Nanobody variants against UPF0102 protein FJX46_14925

The target was UPF0102 protein FJX46_14925 from Alphaproteobacteria: MNPRASAWRQGVLAEWLCLAWLAVKGYAILARRFRCPVGEIDIVARRGDTLVAVEVKARRDFDAAVSALTLRQRERILRAAEYFRLGLGARAPAGTRFDLMLVAPWRPPRHIENAWRAGE

The starting nanobody, numbered sequentially, was: EVQLVESGGGLVQPGRSLTLSCAASGFSISGSALGWYRQAPGKQRELVAAIVSTLTDYADSVKGRFTISRDNAKNSIYLQMNSLRPEDTALYYCAIYAFSFRGGSLFLERVYWGQGTQVTVSS

Predicted complex (target, then binder):
Amino acid sequence: MNPRASAWRQGVLAEWLCLAWLAVKGYAILARRFRCPVGEIDIVARRGDTLVAVEVKARRDFDAAVSALTLRQRERILRAAEYFRLGLGARAPAGTRFDLMLVAPWRPPRHIENAWRAGE
Amino acid sequence: EVQLVESGGGLVQPGRSLTLSCAASGFSISGSALGWYRQAPGKQRELVAAIVSTLTDYADSVKGRFTISRDNAKNSIYLQMNSLRPEDTALYYCAIYAFSFRGGSLFLERVYWGQGTQVTVSS
Repeated sequence: MNPRASAWRQGVLAEWLCLAWLAVKGYAILARRFRCPVGEIDIVARRGDTLVAVEVKARRDFDAAVSALTLRQRERILRAAEYFRLGLGARAPAGTRFDLMLVAPWRPPRHIENAWRAGE
Repeated sequence: EVQLVESGGGLVQPGRSLTLSCAASGFSISGSALGWYRQAPGKQRELVAAIVSTLTDYADSVKGRFTISRDNAKNSIYLQMNSLRPEDTALYYCAIYAFSFRGGSLFLERVYWGQGTQVTVSS
């Protein structure tokens, strides 16, 4: 087995699980792996009048995963979300929310809404 | 060409059980994300239960009473509903979320919905 091919397939499976769980929960997926000059977002989604920027982490311990999200990572996600909203223009949802999705073996991804806020 | 046909709904007394079935044709359910949803009059449609890969999850209001399952050989999805309550009264739908892999990325290409089967729980 090629370890790089196996890791690639594991990454694709993790992405599929997150996208699928968001979809079944009623989120519209607007982008994935969104990159821009000021940052990046793993999944950009919409729920009602809220733009949701989702960070995906593969962790066994969900509490540790929340604390492992650095200030630098949060800042890059925040900047990327602002950049994405500018691209939507007048059609941008009124609110922005930052969520965390924790992927672990043997359980559905845990979706933590409002995992952090701007300036936190 | 994809069709989903729900069946098994009906009128039942509180505390009784029903099994809903969703037969899929034109699409293999193996490896798909699958869900049961319900919509009561005047309310928004809500997720009741979902299977993604080998993992299941449930709305809090039905956890412990409802069980989602699938039978890949029959290309069918089931919802076992036990200890039914009047608030479970709704039109129940199954849905299949079809993803494709293109250019190293995953895309949700389409969601297929059934026409629904009515469940009424009344004394």

All structures and binding outcomes here were computed, not measured.

In round 1, V52A/F107L was predicted to reduce affinity sharply compared with the starting design, the initial reference. Binder V52 in CDR2 had rested against target W16, L17, A20 and W21, while F107 in CDR3 only grazed target R32. The variant could not be placed reliably. Alanine probably left that hydrophobic helix face poorly covered, although the swaps were not tested separately.

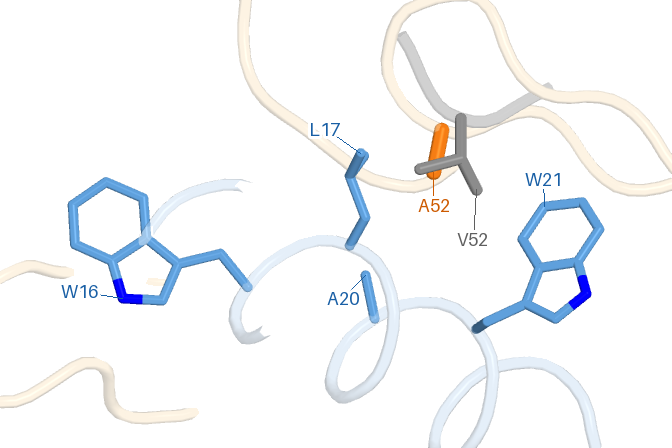
V52A beside target W16, L17, A20 and W21, with the old side chain gray, the new one orange and target residues blue. Here and below, any dashes link polar atoms that lie close in one sampled model; the description keeps to bonds found in a majority of the models.

In round 2, A50V/Y97F left predicted affinity about the same and was not kept. In CDR2, valine retained the contact of A50 with target W21 and also reached V24. In CDR3, phenylalanine covered target A23 and V24 as Y97 had, suggesting that the hydroxyl was dispensable.

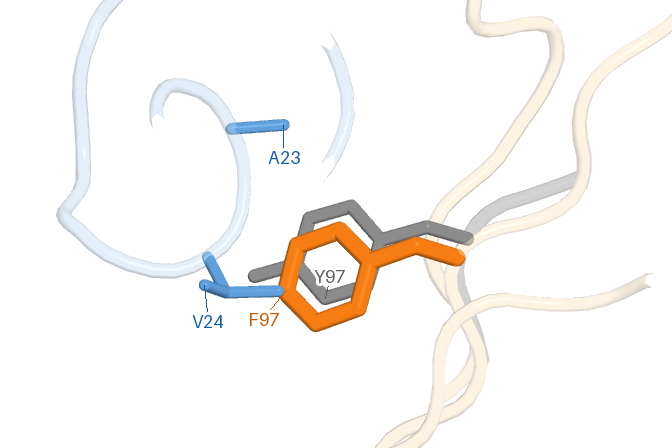
Y97F with target A23 and V24.

The S32R/F99N variant of round 3 lost much of its predicted affinity and was dropped. Binder S32 in CDR1 had only brushed target W16, whereas F99 in CDR3 lay across W16, L19 and A20. No dependable pose emerged. A polar asparagine would suit that nonpolar patch poorly, and a bulky arginine may have crowded its edge.

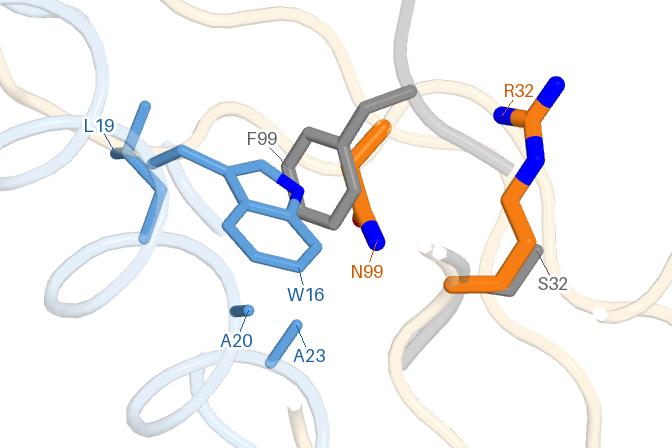
S32R/F99N laid onto the earlier design's pose, with target W16, L19, A20 and A23.

With Y97L/F99V in round 4, the modelled complex formed far less readily, so the reference stood. The two binder rings had together spanned target W16, L19, A20, A23 and V24, and the variant had no convincing placement. Both replacements were hydrophobic, which suggests that size or ring shape also mattered at one or both positions.

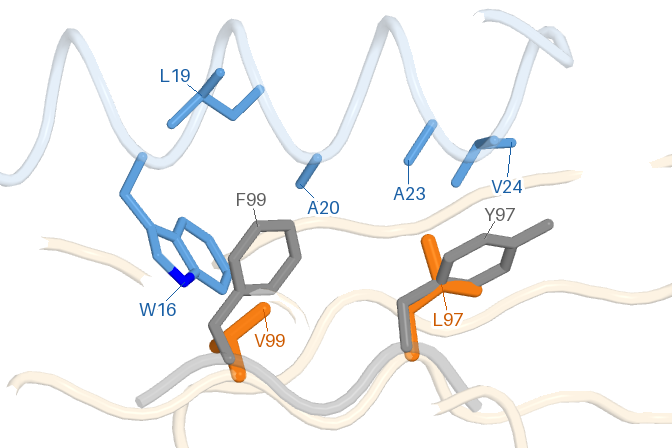
Y97L/F99V with target W16, L19, A20, A23 and V24.

In round 5, A50G/F101V was predicted to weaken binding greatly and was discarded. Binder A50 had touched target W21, and F101 in CDR3 had met target V12. The new contacts could not be assigned with confidence. Both swaps removed nonpolar surface, and glycine may also have loosened the CDR2 backbone.

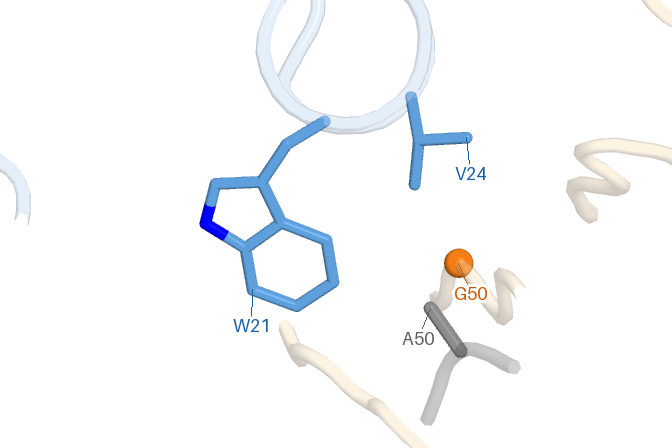
A50G with target W21 and V24.

Introduced in round 6, F107Y/E109S roughly conserved predicted affinity and was not adopted. Tyrosine lost the faint contact of F107 with target R32, and CDR3 position 109 made no lasting contact as glutamate or serine. Binder S105 gained a hydrogen bond to target R32, with no evident net benefit.

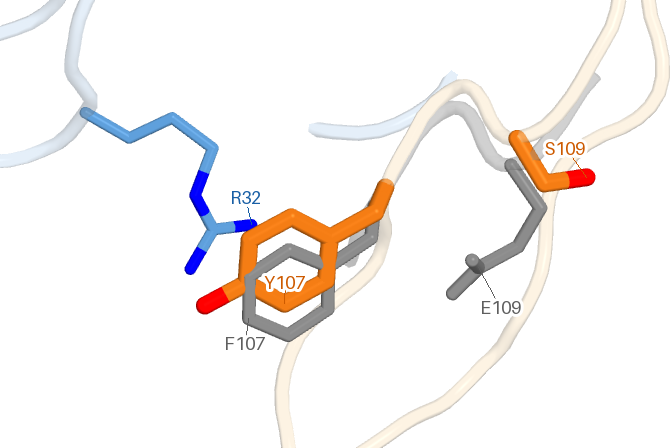
F107Y/E109S with target R32.

The F107Y/L108K variant of round 7 gained predicted affinity and became the reference. The old CDR3 residues had skimmed target R32 and A23 respectively, and neither new one held a contact. Elsewhere, binder A33 met target A20 and binder F101 reached L19 and R32, while binder S53 and L106 left target W16. The gain may have come indirectly, from the loops resettling. Comparison with round 6 pointed toward L108K, but that swap was never tested alone.

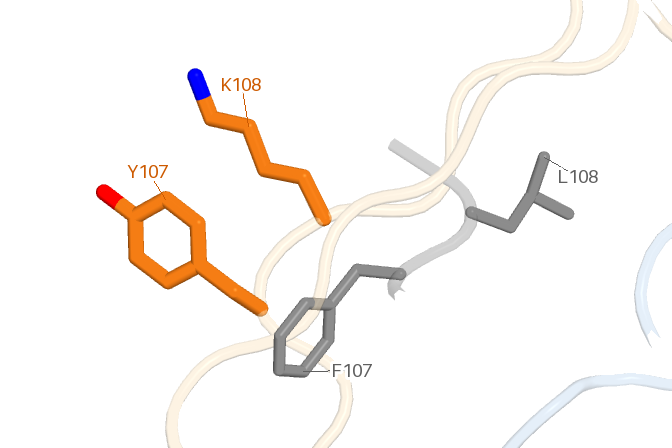
F107Y/L108K, with the old binder laid onto the new pose and no target residue near enough to draw.

With G31R in round 8, the modelled complex formed about as readily, and glycine was retained. Either residue at this CDR1 position only grazed target W16, so the long side chain probably had room at the rim. Binder G104 gained a backbone hydrogen bond to target R32, and binder L106 touched target I29.

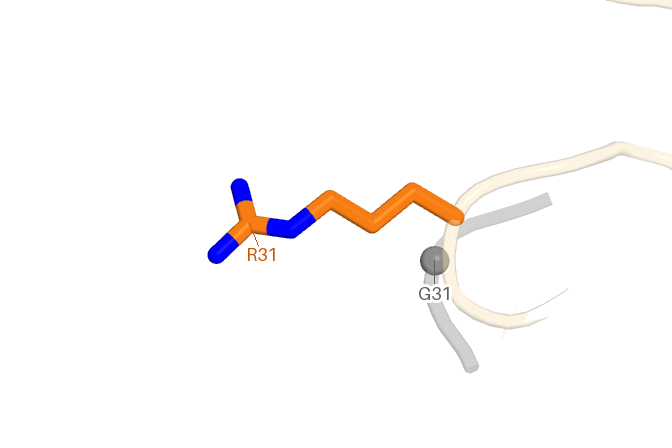
G31R, with no target residue near enough to draw.

In round 9, A50R was predicted to cut affinity severely and was rejected. In the reference, binder A50 sat against target W21 and V24, but the arginine variant gave no reliable pose. Valine had been tolerated in round 2, so this spot seemed to accept a little extra nonpolar bulk but not a long, charged side chain.

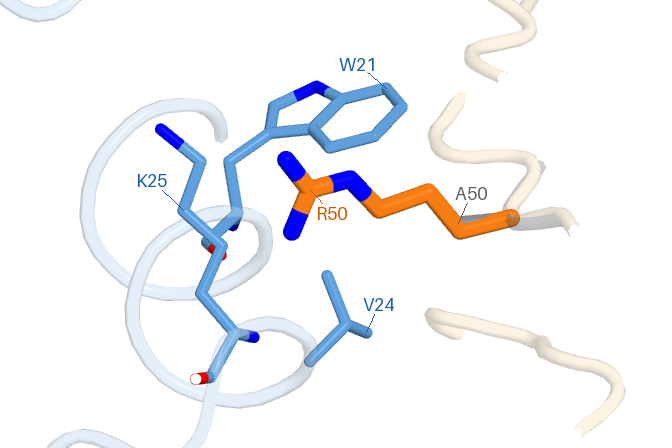
A50R laid onto the earlier design's pose, with target W21, V24 and K25.

Introduced in round 10, L106Y improved predicted affinity and was carried forward. The CDR3 leucine had made a backbone-to-backbone hydrogen bond with target L30. In a shifted pose, tyrosine lay against target V12 and W16 and made a backbone hydrogen bond to R32. Binder S53 regained target W16 and binder Y107 met R32, while the contacts that A33 and F101 had gained in round 7 disappeared. The broad ring plausibly anchored the loop to the target helix.

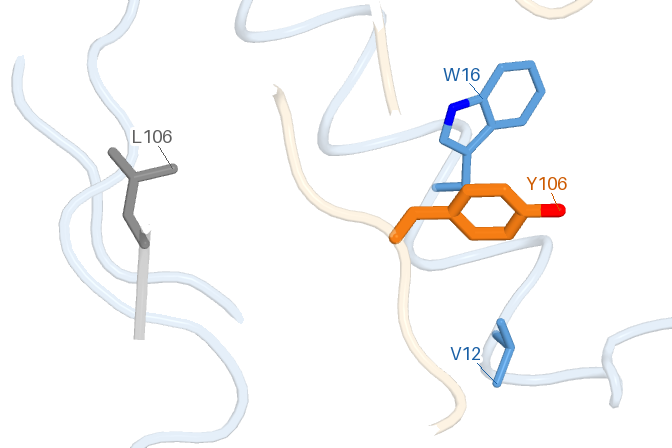
L106Y with target V12 and W16, the old binder laid onto the new pose.

The Y106G/Y107A variant of round 11 lost predicted affinity and was set aside. Glycine gave up the contacts with target V12, W16 and R32 and merely brushed A31. Alanine still touched target R32 but lacked a hydrogen bond that Y107 had made to it. New contacts from binder A33, F99 and F101 apparently did not make up for removing both rings.

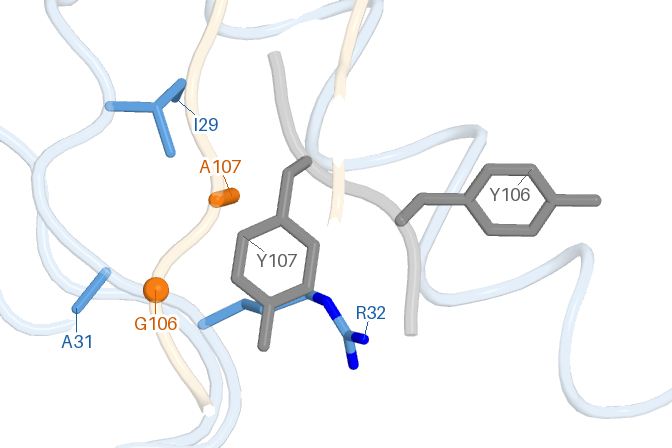
Y106G/Y107A with target I29, A31 and R32, the old binder laid onto the new pose.

With Y97F/V111T in round 12, the modelled complex formed more readily, and this variant became the reference. Binder F97 covered target A23 and V24 as tyrosine had, position 111 in CDR3 held no contact before or after, and binder K108 newly reached A23. These contacts did not clearly explain the gain. Y97F had been part of a neutral pair in round 2, and neither swap could be credited alone.

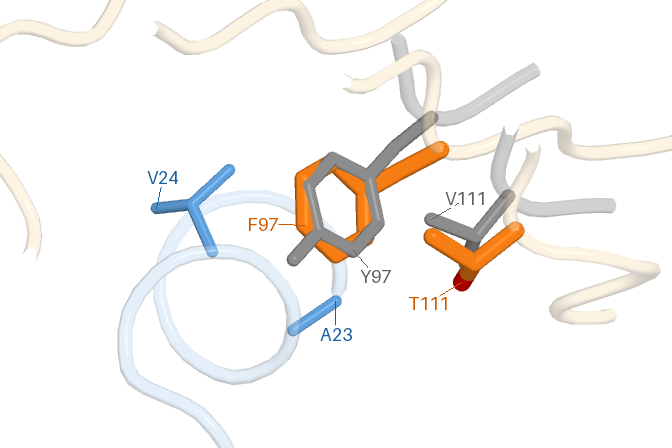
Y97F/V111T with target A23 and V24.

In round 13, Y106E was predicted to reduce affinity relative to the reference, so tyrosine stayed. Glutamate kept none of the contacts with target V12, W16 and R32. Among other shifts, binder S53 left target W16, F99 moved from L19 to A23, and K108 left A23. A carboxylate was probably a poor substitute for a ring on this nonpolar surface, even with an arginine nearby.

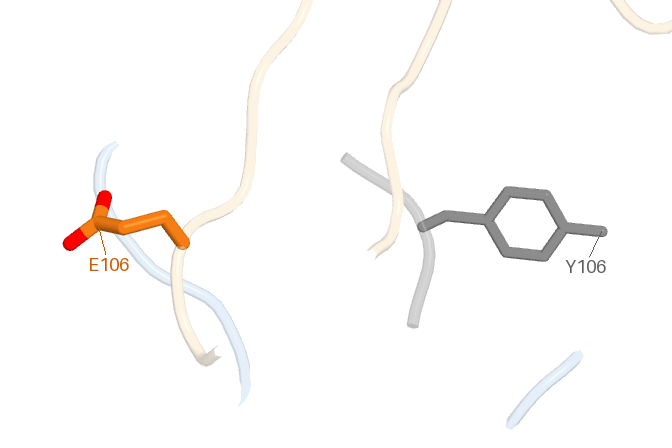
Y106E, with the old binder laid onto the new pose and no target residue near enough to draw.

In round 14, L55I gave about the same predicted affinity and was not kept. The CDR2 leucine had leaned on the target's loop residues W106, R107 and P108. Isoleucine traded target W106 for W21, and framework L47 of the binder picked up target V24. The two similarly sized side chains appeared interchangeable here.

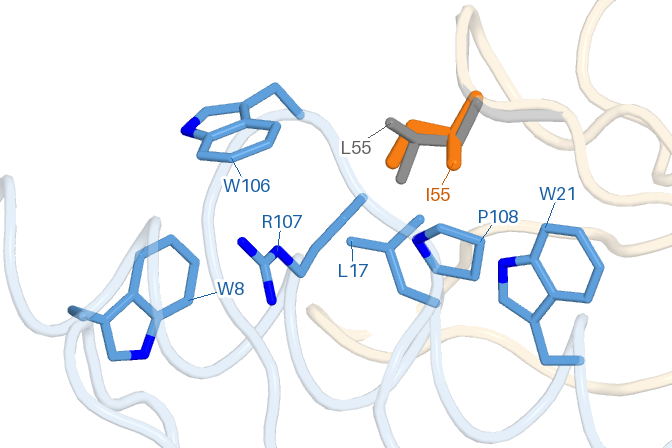
L55I with target W8, L17, W21, W106, R107 and P108.

The Y106R variant of round 15 lost predicted affinity, leaving the reference unchanged. Arginine made no stable contact where tyrosine had engaged target V12, W16 and R32. Binder F99 gained target A23 as K108 lost it, and binder Y107 reached target I29. Since both charges fared worse, loss of the ring's packing seemed the likelier cause.

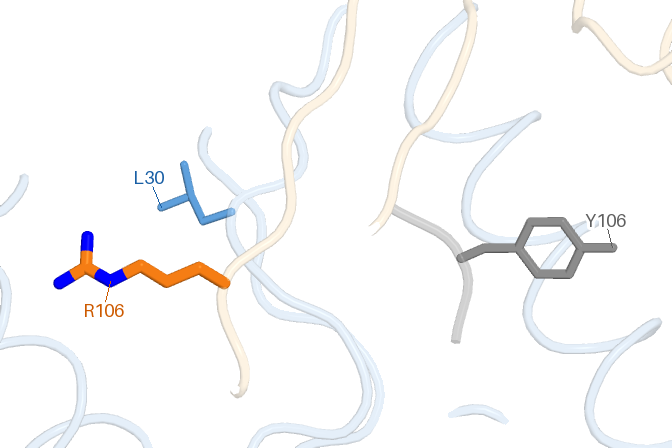
Y106R with target L30, the old binder laid onto the new pose.

The best design carried Y97F/L106Y/F107Y/L108K/V111T. It was predicted to bind far better than the start, with moderate confidence in its interface.

Its sequence was: EVQLVESGGGLVQPGRSLTLSCAASGFSISGSALGWYRQAPGKQRELVAAIVSTLTDYADSVKGRFTISRDNAKNSIYLQMNSLRPEDTALYYCAIFAFSFRGGSYYKERTYWGQGTQVTVSS

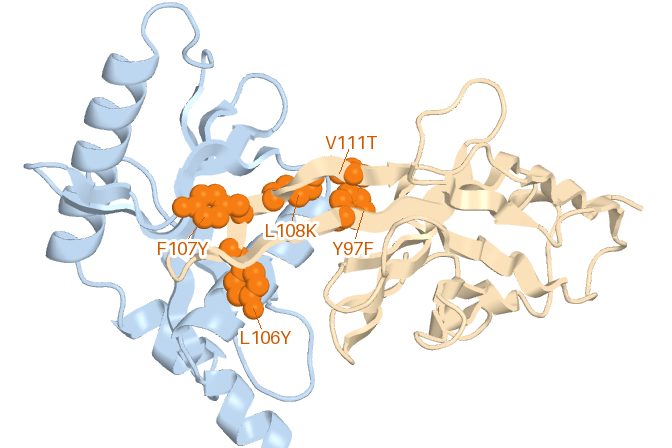
The final complex, with the target pale blue, the binder pale orange and side chains that differ from the start as orange spheres.

Overall, the predictions favored nonpolar coverage of the target's helical face from V12 to V24. In the binder's CDR3, that meant aromatic rings: F97 on target A23 and V24, F99 on W16, L19 and A20, F101 on V12, and Y106 on V12 and W16. Of these, only position 106 was tested by single swaps. In CDR2, they favored a small nonpolar residue at 50, valine at 52, and leucine or isoleucine at 55. Hydrogen bonds bordered this core, from binder Y37 to the backbone of target V24 and from binder residues 104 to 106 to target R32 and R33. Polar side chains were tolerated at peripheral binder positions 31, 108, 109 and 111. The predictions disfavored arginine at 50, either charge at 106, and paired swaps that shrank the side chains covering the helix.